User: The target is an HTH arsR-type domain-containing protein.

Target sequence: MASSPPTPPPSDPSGQYSFEGIDRVLHEKARLGILTSLLAHRDGLVFGTLRDLCTLTDGNLSRHLTTLQEAGLVEIWKGYKGRRPQTLVRLTTDGRKRFLEYLNLLESIVASALSVATPEQKAEPTPKERVGWSPA

Starting minibinder sequence: GAERKAMIELGFLIVLIATVRTFQRGMKAAENNPELRRAVVKRHVRRIKWNMRVTNALEDGASPEEVAAAADDPGLARDDEEVRRLAAQ

Folding the sequences together gives this model.
């Protein structure tokens, strides 16, 4: 049940899948893919490599990078390889911290969604041992 | 409909979170092992591409056969084996 209602009270049933104050800059598939890609490349990635990794068009990537830059999550450096312009993108220090903290929030959202997605498992006898779910 | 869209989004997030957590564990394990670090990064990159490709196919309404083809990447198992092998040294 993916529903993103803008409701503040946690008693809202859809509140289990959405959060008031969720970071709208971070909560977008393409931008999560971009940030995840940059996480592994401390020195950054050039535009074309990032585009291909994330399966984005030039326009879509450019638009998302502008959003991320304006939010302070990435820095964008312009340069040249010979006479060809090059664009290098990397996470800021603050951006890396904010992204990883947001993943903690996403993890709790996913865990909550999985609990709701199995309510028809009825109150049958619990599989005795507590399943120790340990995300990543 | 909306239910399908929600299921696709949930799947994307599950894989993305798992990808990042696996990467964090791998990089911690590779702290003093550059060869392992490169293997961990290589696996990370492949998993990102995989997740984006499969999710795009689902969003585009690809047939089950097309989604299965998009999801079939022998490099995933190969990269996992390489990391496992290097970590056991």
């Amino acid at each position: 049940m993916a529903s993103s209602p803008p409701t503040p009270p946690p008693s809202d049933p859809s509140g289990q899948y959405s959060f008031e104050g969720i970071d709208r800059v971070l909560h977008e598939k393409a931008r999560l893919g971009i940030l995840t890609s940059l996480l592994a490349h401390r020195d950054g990635l050039v535009f074309g490599t990032l585009r291909d990794l994330c399966t984005l068009t030039d326009g879509n990537l450019s638009r998302h990078l502008t959003t991320l830059q304006e939010a302070g999550l990435v820095e964008i450096w312009k340069g040249y390889k010979g006479r060809r312009p090059q664009t290098l993108v990397r996470l800021t220090t603050d951006g890396r911290k904010r992204f990883l903290e947001y993943l903690n929030l996403l993890e709790s959202i996913v865990a909550s969604a999985l609990s709701v997605a199995t309510p028809e498992q009825k109150a049958e006898p619990t599989p005795k041992e507590r399943v120790g779910w340990s995300p990543a | 409909g909306a239910e399908r869209k929600a299921m696709i989004e949930l799947g994307f997030l599950i894989v993305l979170i798992a990808t990042v957590r696996t990467f964090q564990r791998g990089m911690k394990a590779a702290e003093n092992n550059p060869e392992l670090r490169r293997a961990v990064v290589k696996r990370h990159v492949r998993r990102i591409k995989w997740n984006m490709r499969v999710t795009n196919a689902l969003e585009d309404g690809a047939s089950p056969e097309e989604v299965a083809a998009a999801a079939d990447d022998p490099g995933l198992a190969r990269d996992d084996e390489e990391v496992r092998r290097l970590a056991a040294q």

Expert: Every structure and binding outcome here is a computed prediction, with no experimental measurement behind it.

User: True or false: the R43Q+I48V variant binds the target less tightly than the starting design does.

Expert: False; it is predicted to bind more tightly. Both mutations lie in the binder's second helix, where position 43 makes no steady target contact before or after. I48 packs against target T36 and S37, while the smaller V48 meets T36 and L53, and binder K49 loses its packing on L53. Valine may fit this spot better, but neither mutation is tested alone. Both carry forward.

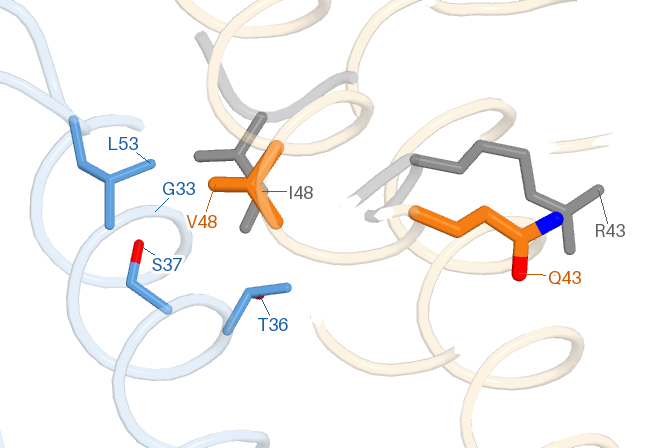
R43Q+I48V near target T36, S37 and L53, with old side chains gray, new ones orange and target residues blue. Throughout, dashed lines are the polar contacts of just the one model drawn; some don't hold up in repeat predictions, and the text doesn't count them.

User: Does E9K+V48T improve complementarity at the interface?

Expert: No, predicted binding is about level with the best design so far. In the first helix, E9 hydrogen-bonds to target H27, which K9 only grazes. T48, shaped like valine but more polar, keeps target T36 and loses L53. The lost contacts seem dispensable, and neither mutation is kept.

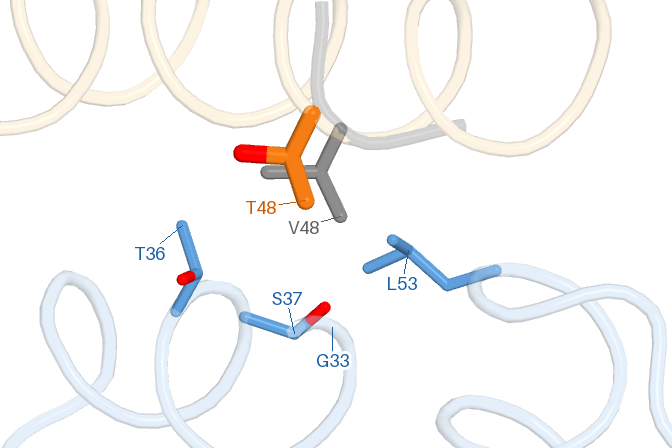
V48T beside target T36, S37 and L53.

User: Is F12L+R21Y expected to be affinity-enhancing or affinity-reducing?

Expert: It is expected to be strongly reducing, so the pair is dropped. In the first helix, F12 rests against target K29 and L32, while R21 hydrogen-bonds to target N104 and forms a salt bridge with E107. The variant cannot be placed reliably on the target, so its contacts are unknown. Losing the ring at 12, putting a ring in place of the charge at 21, or both could be responsible.

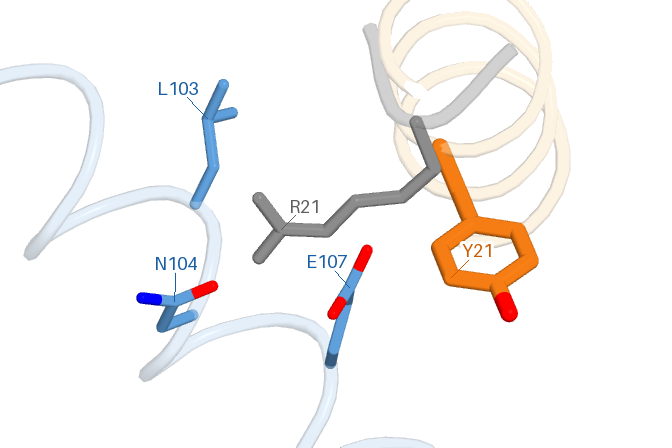
R21Y with target L103, N104 and E107.

User: True or false: H44S+K49Y binds less tightly than the best design so far.

Expert: True, it is predicted to bind far less tightly and is discarded. H44 hydrogen-bonds to the backbone of target T36 and packs on A40, whereas the short S44 holds no steady contact. K49 only brushes target D52 and L53; Y49 packs on L53 and C54 and hydrogen-bonds to S37 and the L53 backbone. Elsewhere, binder V41 gains target A40, but V20 loses target L39, and M52 and E59 stop packing on target K29. Removing the histidine or wedging in the tyrosine may shift the binder.

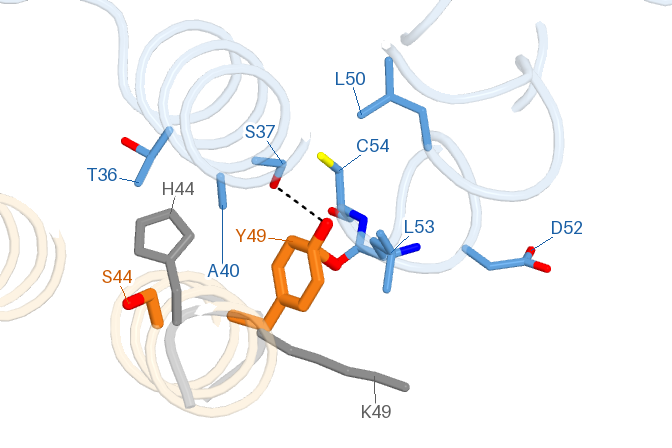
H44S+K49Y among target T36, S37, A40, L53 and C54.

User: Does V45D improve the fit to the target?

Expert: Yes, predicted binding improves. V45, in the second helix, packs only on target L53. D45 keeps that contact and also reaches target loop residue H41, packing against it and forming a hydrogen bond. The gain plausibly comes from giving the histidine a polar partner, which valine cannot be. V45D joins R43Q+I48V in the best design so far.

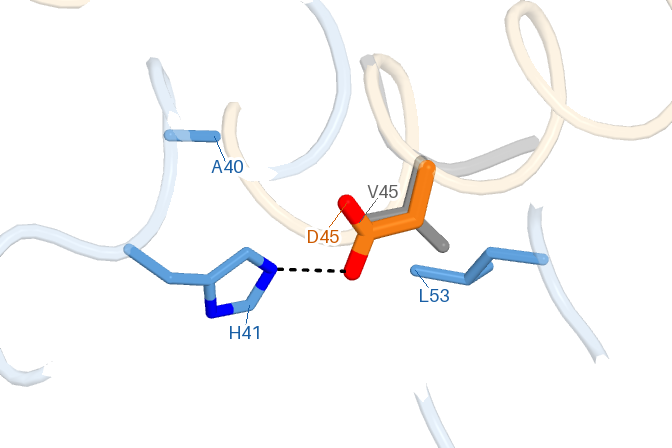
V45D next to target H41 and L53.

User: Should I17K+M52Q be expected to enhance or reduce affinity?

Expert: It is expected to reduce affinity and is not kept. I17 packs on target L106 and E107; K17 trades L106 for L103, hydrogen-bonds to N104 and adds a salt bridge with E107. M52 packs on target K29 and C54; Q52 keeps C54 and hydrogen-bonds to the K29 backbone. Binder L16 gains target L103, but L10 loses target V110 and R21 loses its bond to N104. The new polar contacts may not repay the loss of hydrophobic side chains, though either mutation could dominate.

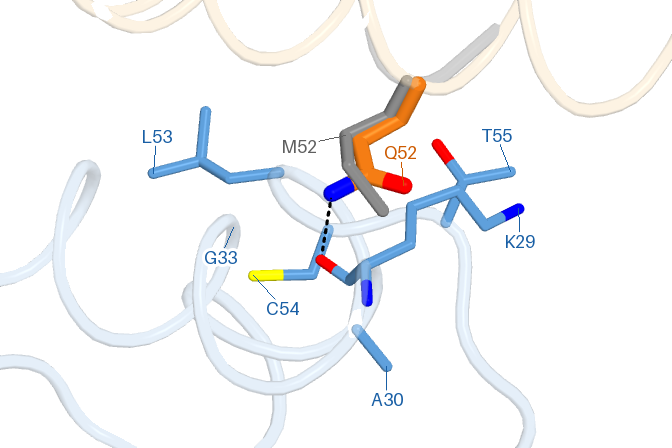
M52Q near target K29 and C54.

User: True or false: E9Q+E59D binds less tightly than the best design so far.

Expert: False; predicted binding is roughly equal. Q9 gives up the hydrogen bond to target H27. In the second helix, E59 both packs on target K29 and forms a salt bridge with it, and the shorter D59 retains only the bridge. Neither loss appears costly, but the pair is not adopted.

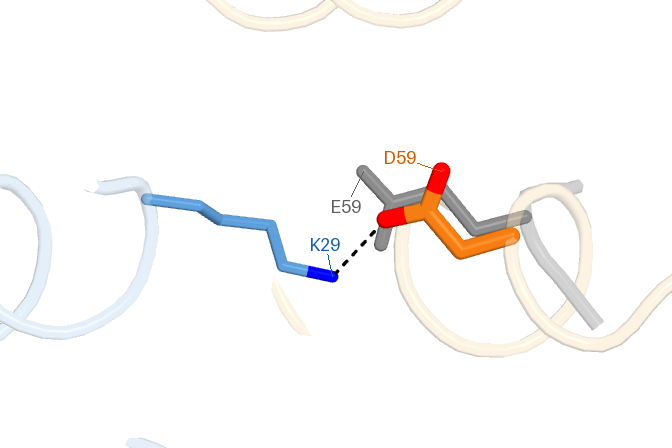
E59D facing target K29.

User: Does I17M improve complementarity?

Expert: No, modelled binding is essentially unchanged, and I17 stays. Methionine, also hydrophobic, packs on target L106 and E107 as isoleucine does. Binder L16 picks up target L103 while L10 and I14 lose target V110, so the changes may offset each other.

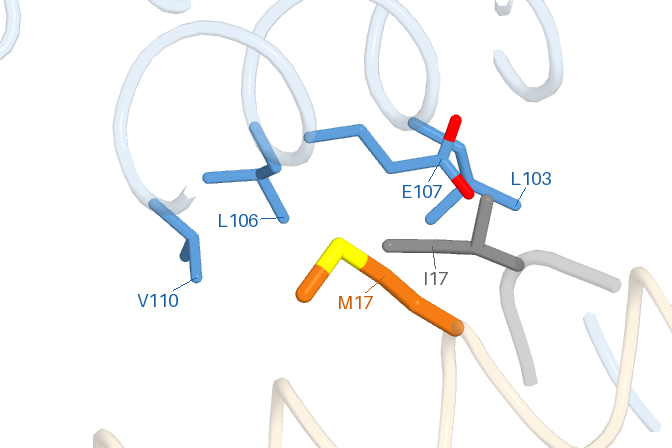
I17M among target L103, L106, E107 and V110.

User: Is E59Q expected to be affinity-enhancing or affinity-reducing?

Expert: It is expected to be neither, and E59 remains. The neutral glutamine still lies against target K29, with a hydrogen bond replacing the salt bridge. This suggests that a polar partner for the lysine suffices here, charged or not.

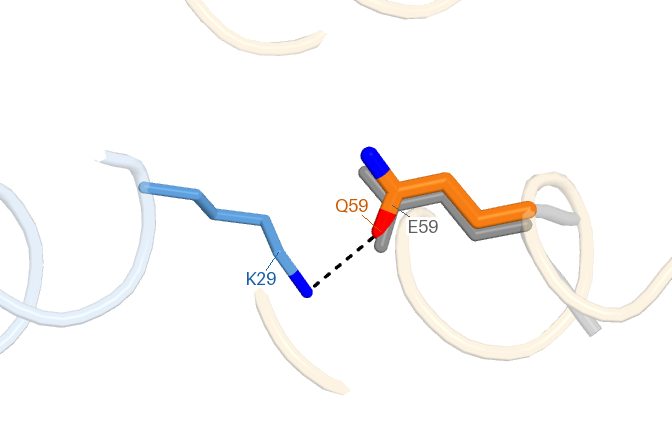
E59Q beside target K29.

User: True or false: N56E binds less tightly than the best design so far.

Expert: False; the two are predicted to bind about equally. N56, in the second helix, hydrogen-bonds to target K29, while the longer E56 bonds to target T55 instead. That looks like an even exchange, and N56 is retained.

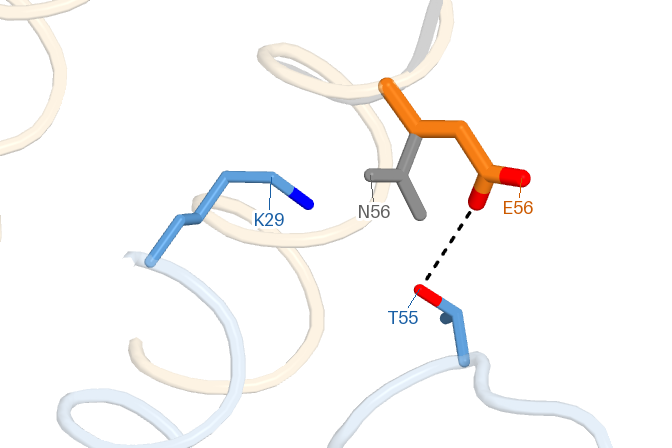
N56E with target K29 and T55.

User: Does L10K+F23M make the interface more complementary?

Expert: No, predicted binding stays about the same, and both mutations are left behind. L10 packs on target V110, while the charged K10 finds no steady partner. Further along the first helix, M23 covers target L39 and A40 as F23 does, and binder M27 gains A40. Position 23 apparently does not require a ring.

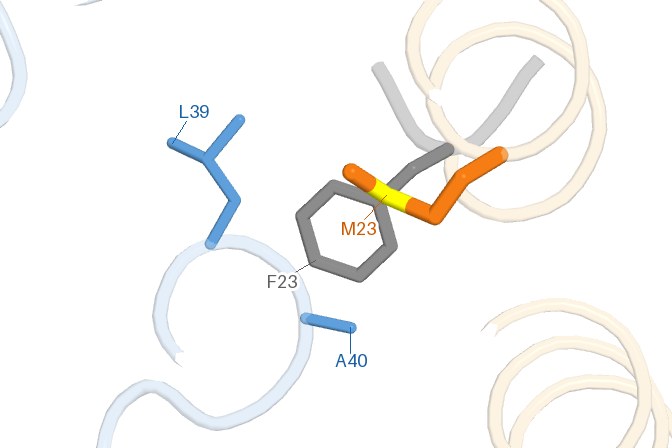
F23M against target L39 and A40.

User: Is N56D expected to raise or lower affinity?

Expert: It is expected to do neither, so N56 stays. Where asparagine hydrogen-bonds to target K29, aspartate forms a salt bridge and adds a hydrogen bond to target T55. The contacts look better and do not explain the flat outcome.

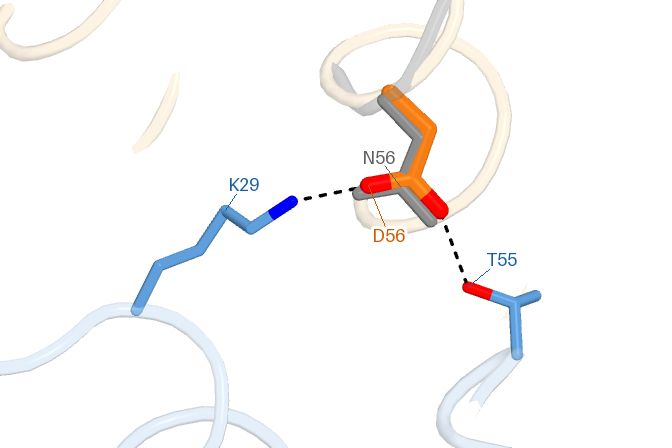
N56D near target K29 and T55.

User: True or false: L10F binds less tightly than the best design so far.

Expert: False; computed binding is roughly equal, and L10 is kept. The larger ring extends leucine's contact with target V110 to A113 and L114. Since the variant carrying K10 also holds level, this patch probably contributes little.

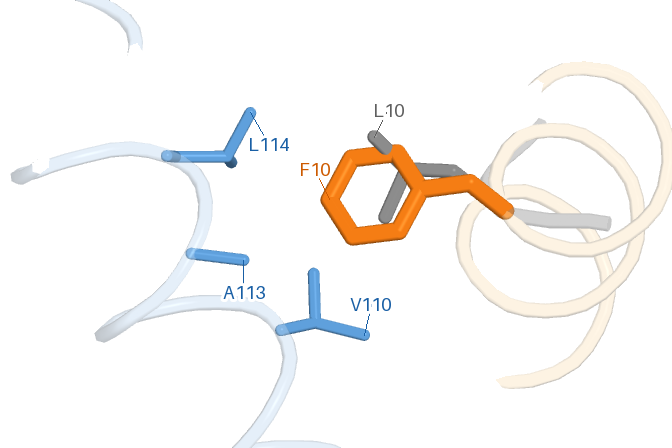
L10F alongside target V110, A113 and L114.

User: Does R21V+K49T improve complementarity?

Expert: No, predicted binding barely moves, and the pair is not carried forward. V21 loses arginine's hydrogen bond to target N104 and salt bridge with E107, only skimming the latter. K49, which by now packs on target L53 again, becomes a threonine bonded to the L53 backbone. Binder L16 gains target L103, and N56 bonds to target T55. These gains may compensate, but the result suggests that losing R21's bonds does not by itself explain the F12L+R21Y round.

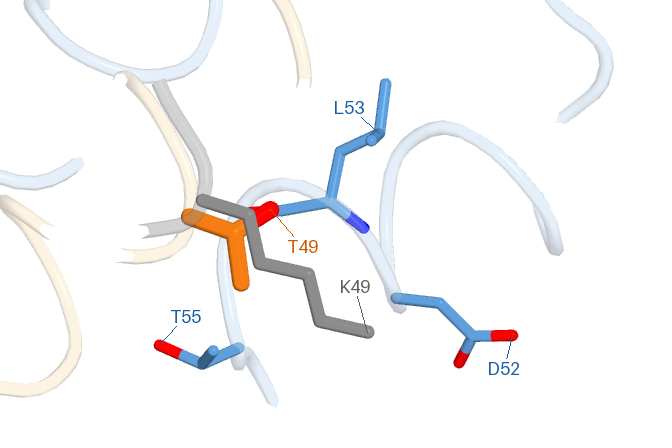
K49T near target D52, L53 and T55.

User: Is M52F expected to be affinity-enhancing or affinity-reducing?

Expert: It is expected to be neither, and M52 remains. Phenylalanine keeps methionine's contact with target C54 and swaps K29 for A30 and G33, whose small size may leave room for a ring. Binder F12 loses target L32, possibly cancelling any benefit.

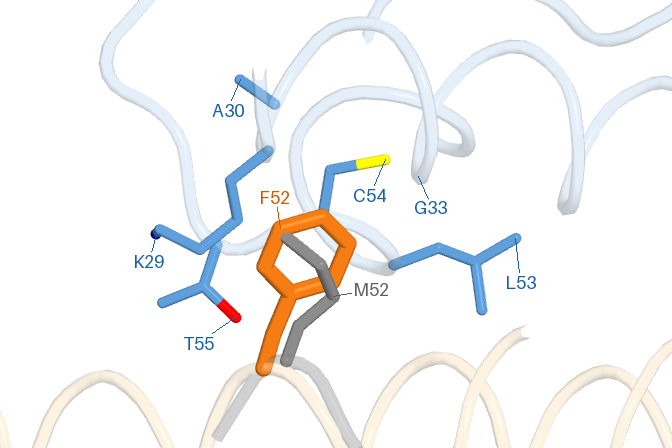
M52F among target K29, A30, G33 and C54.

User: True or false: E9Y binds less tightly than the best design so far.

Expert: False; predicted binding is about the same, so E9 stays. Tyrosine replaces the hydrogen bond to target H27 with packing on H27 and K29, while binder L10 loses target V110. Together with the K9 and Q9 variants, this suggests that position 9 is permissive.

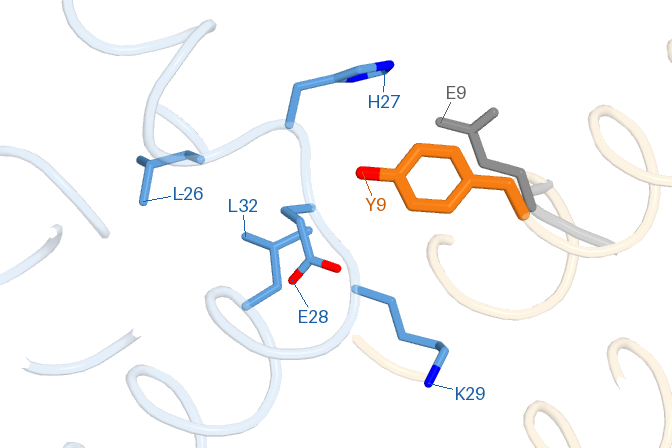
E9Y near target H27 and K29, with the old binder laid onto the new pose.

User: Which design is best overall?

Expert: The one carrying R43Q+V45D+I48V, which has a confidently modelled interface and is predicted to bind far better than the starting design.

Final sequence: GAERKAMIELGFLIVLIATVRTFQRGMKAAENNPELRRAVVKQHDRRVKWNMRVTNALEDGASPEEVAAAADDPGLARDDEEVRRLAAQ

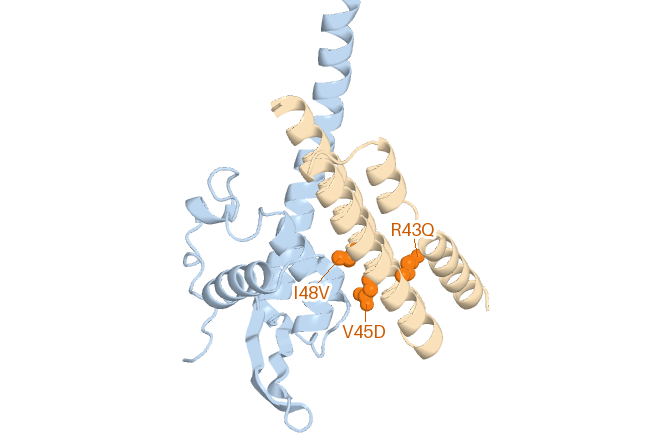
The whole final complex, with the target pale blue, the binder pale orange and side chains that differ from the start as orange spheres.

User: What does this target want from a binder?

Expert: The predictions favor a largely hydrophobic face on the binder's first helix, with F12, L16, I17, V20 and F23 covering target L32, L39, A40, L103 and L106. Methionine also serves at 17 or 23. On the second helix, they favor H44 against target T36 and A40, a compact side chain at 48 on T36, and a hydrophobic one at 52 on target C54. The clearest single gain is aspartate at 45, hydrogen-bonded to target H41.

Positions 56 and 59, beside target K29, accept polar side chains, neutral or acidic. Positions 9 and 10 tolerate varied chemistry, and R21's bonds to target N104 and E107 appear replaceable. Extra contacts at 10 or 56 bring no predicted gain.

The combinations to avoid are F12L+R21Y and H44S+K49Y, with large predicted losses, and I17K+M52Q, with a smaller one. None of those mutations is tested alone, so the cautious reading is to keep F12 and H44, avoid tyrosine at 21 and 49, and leave 17 and 52 hydrophobic.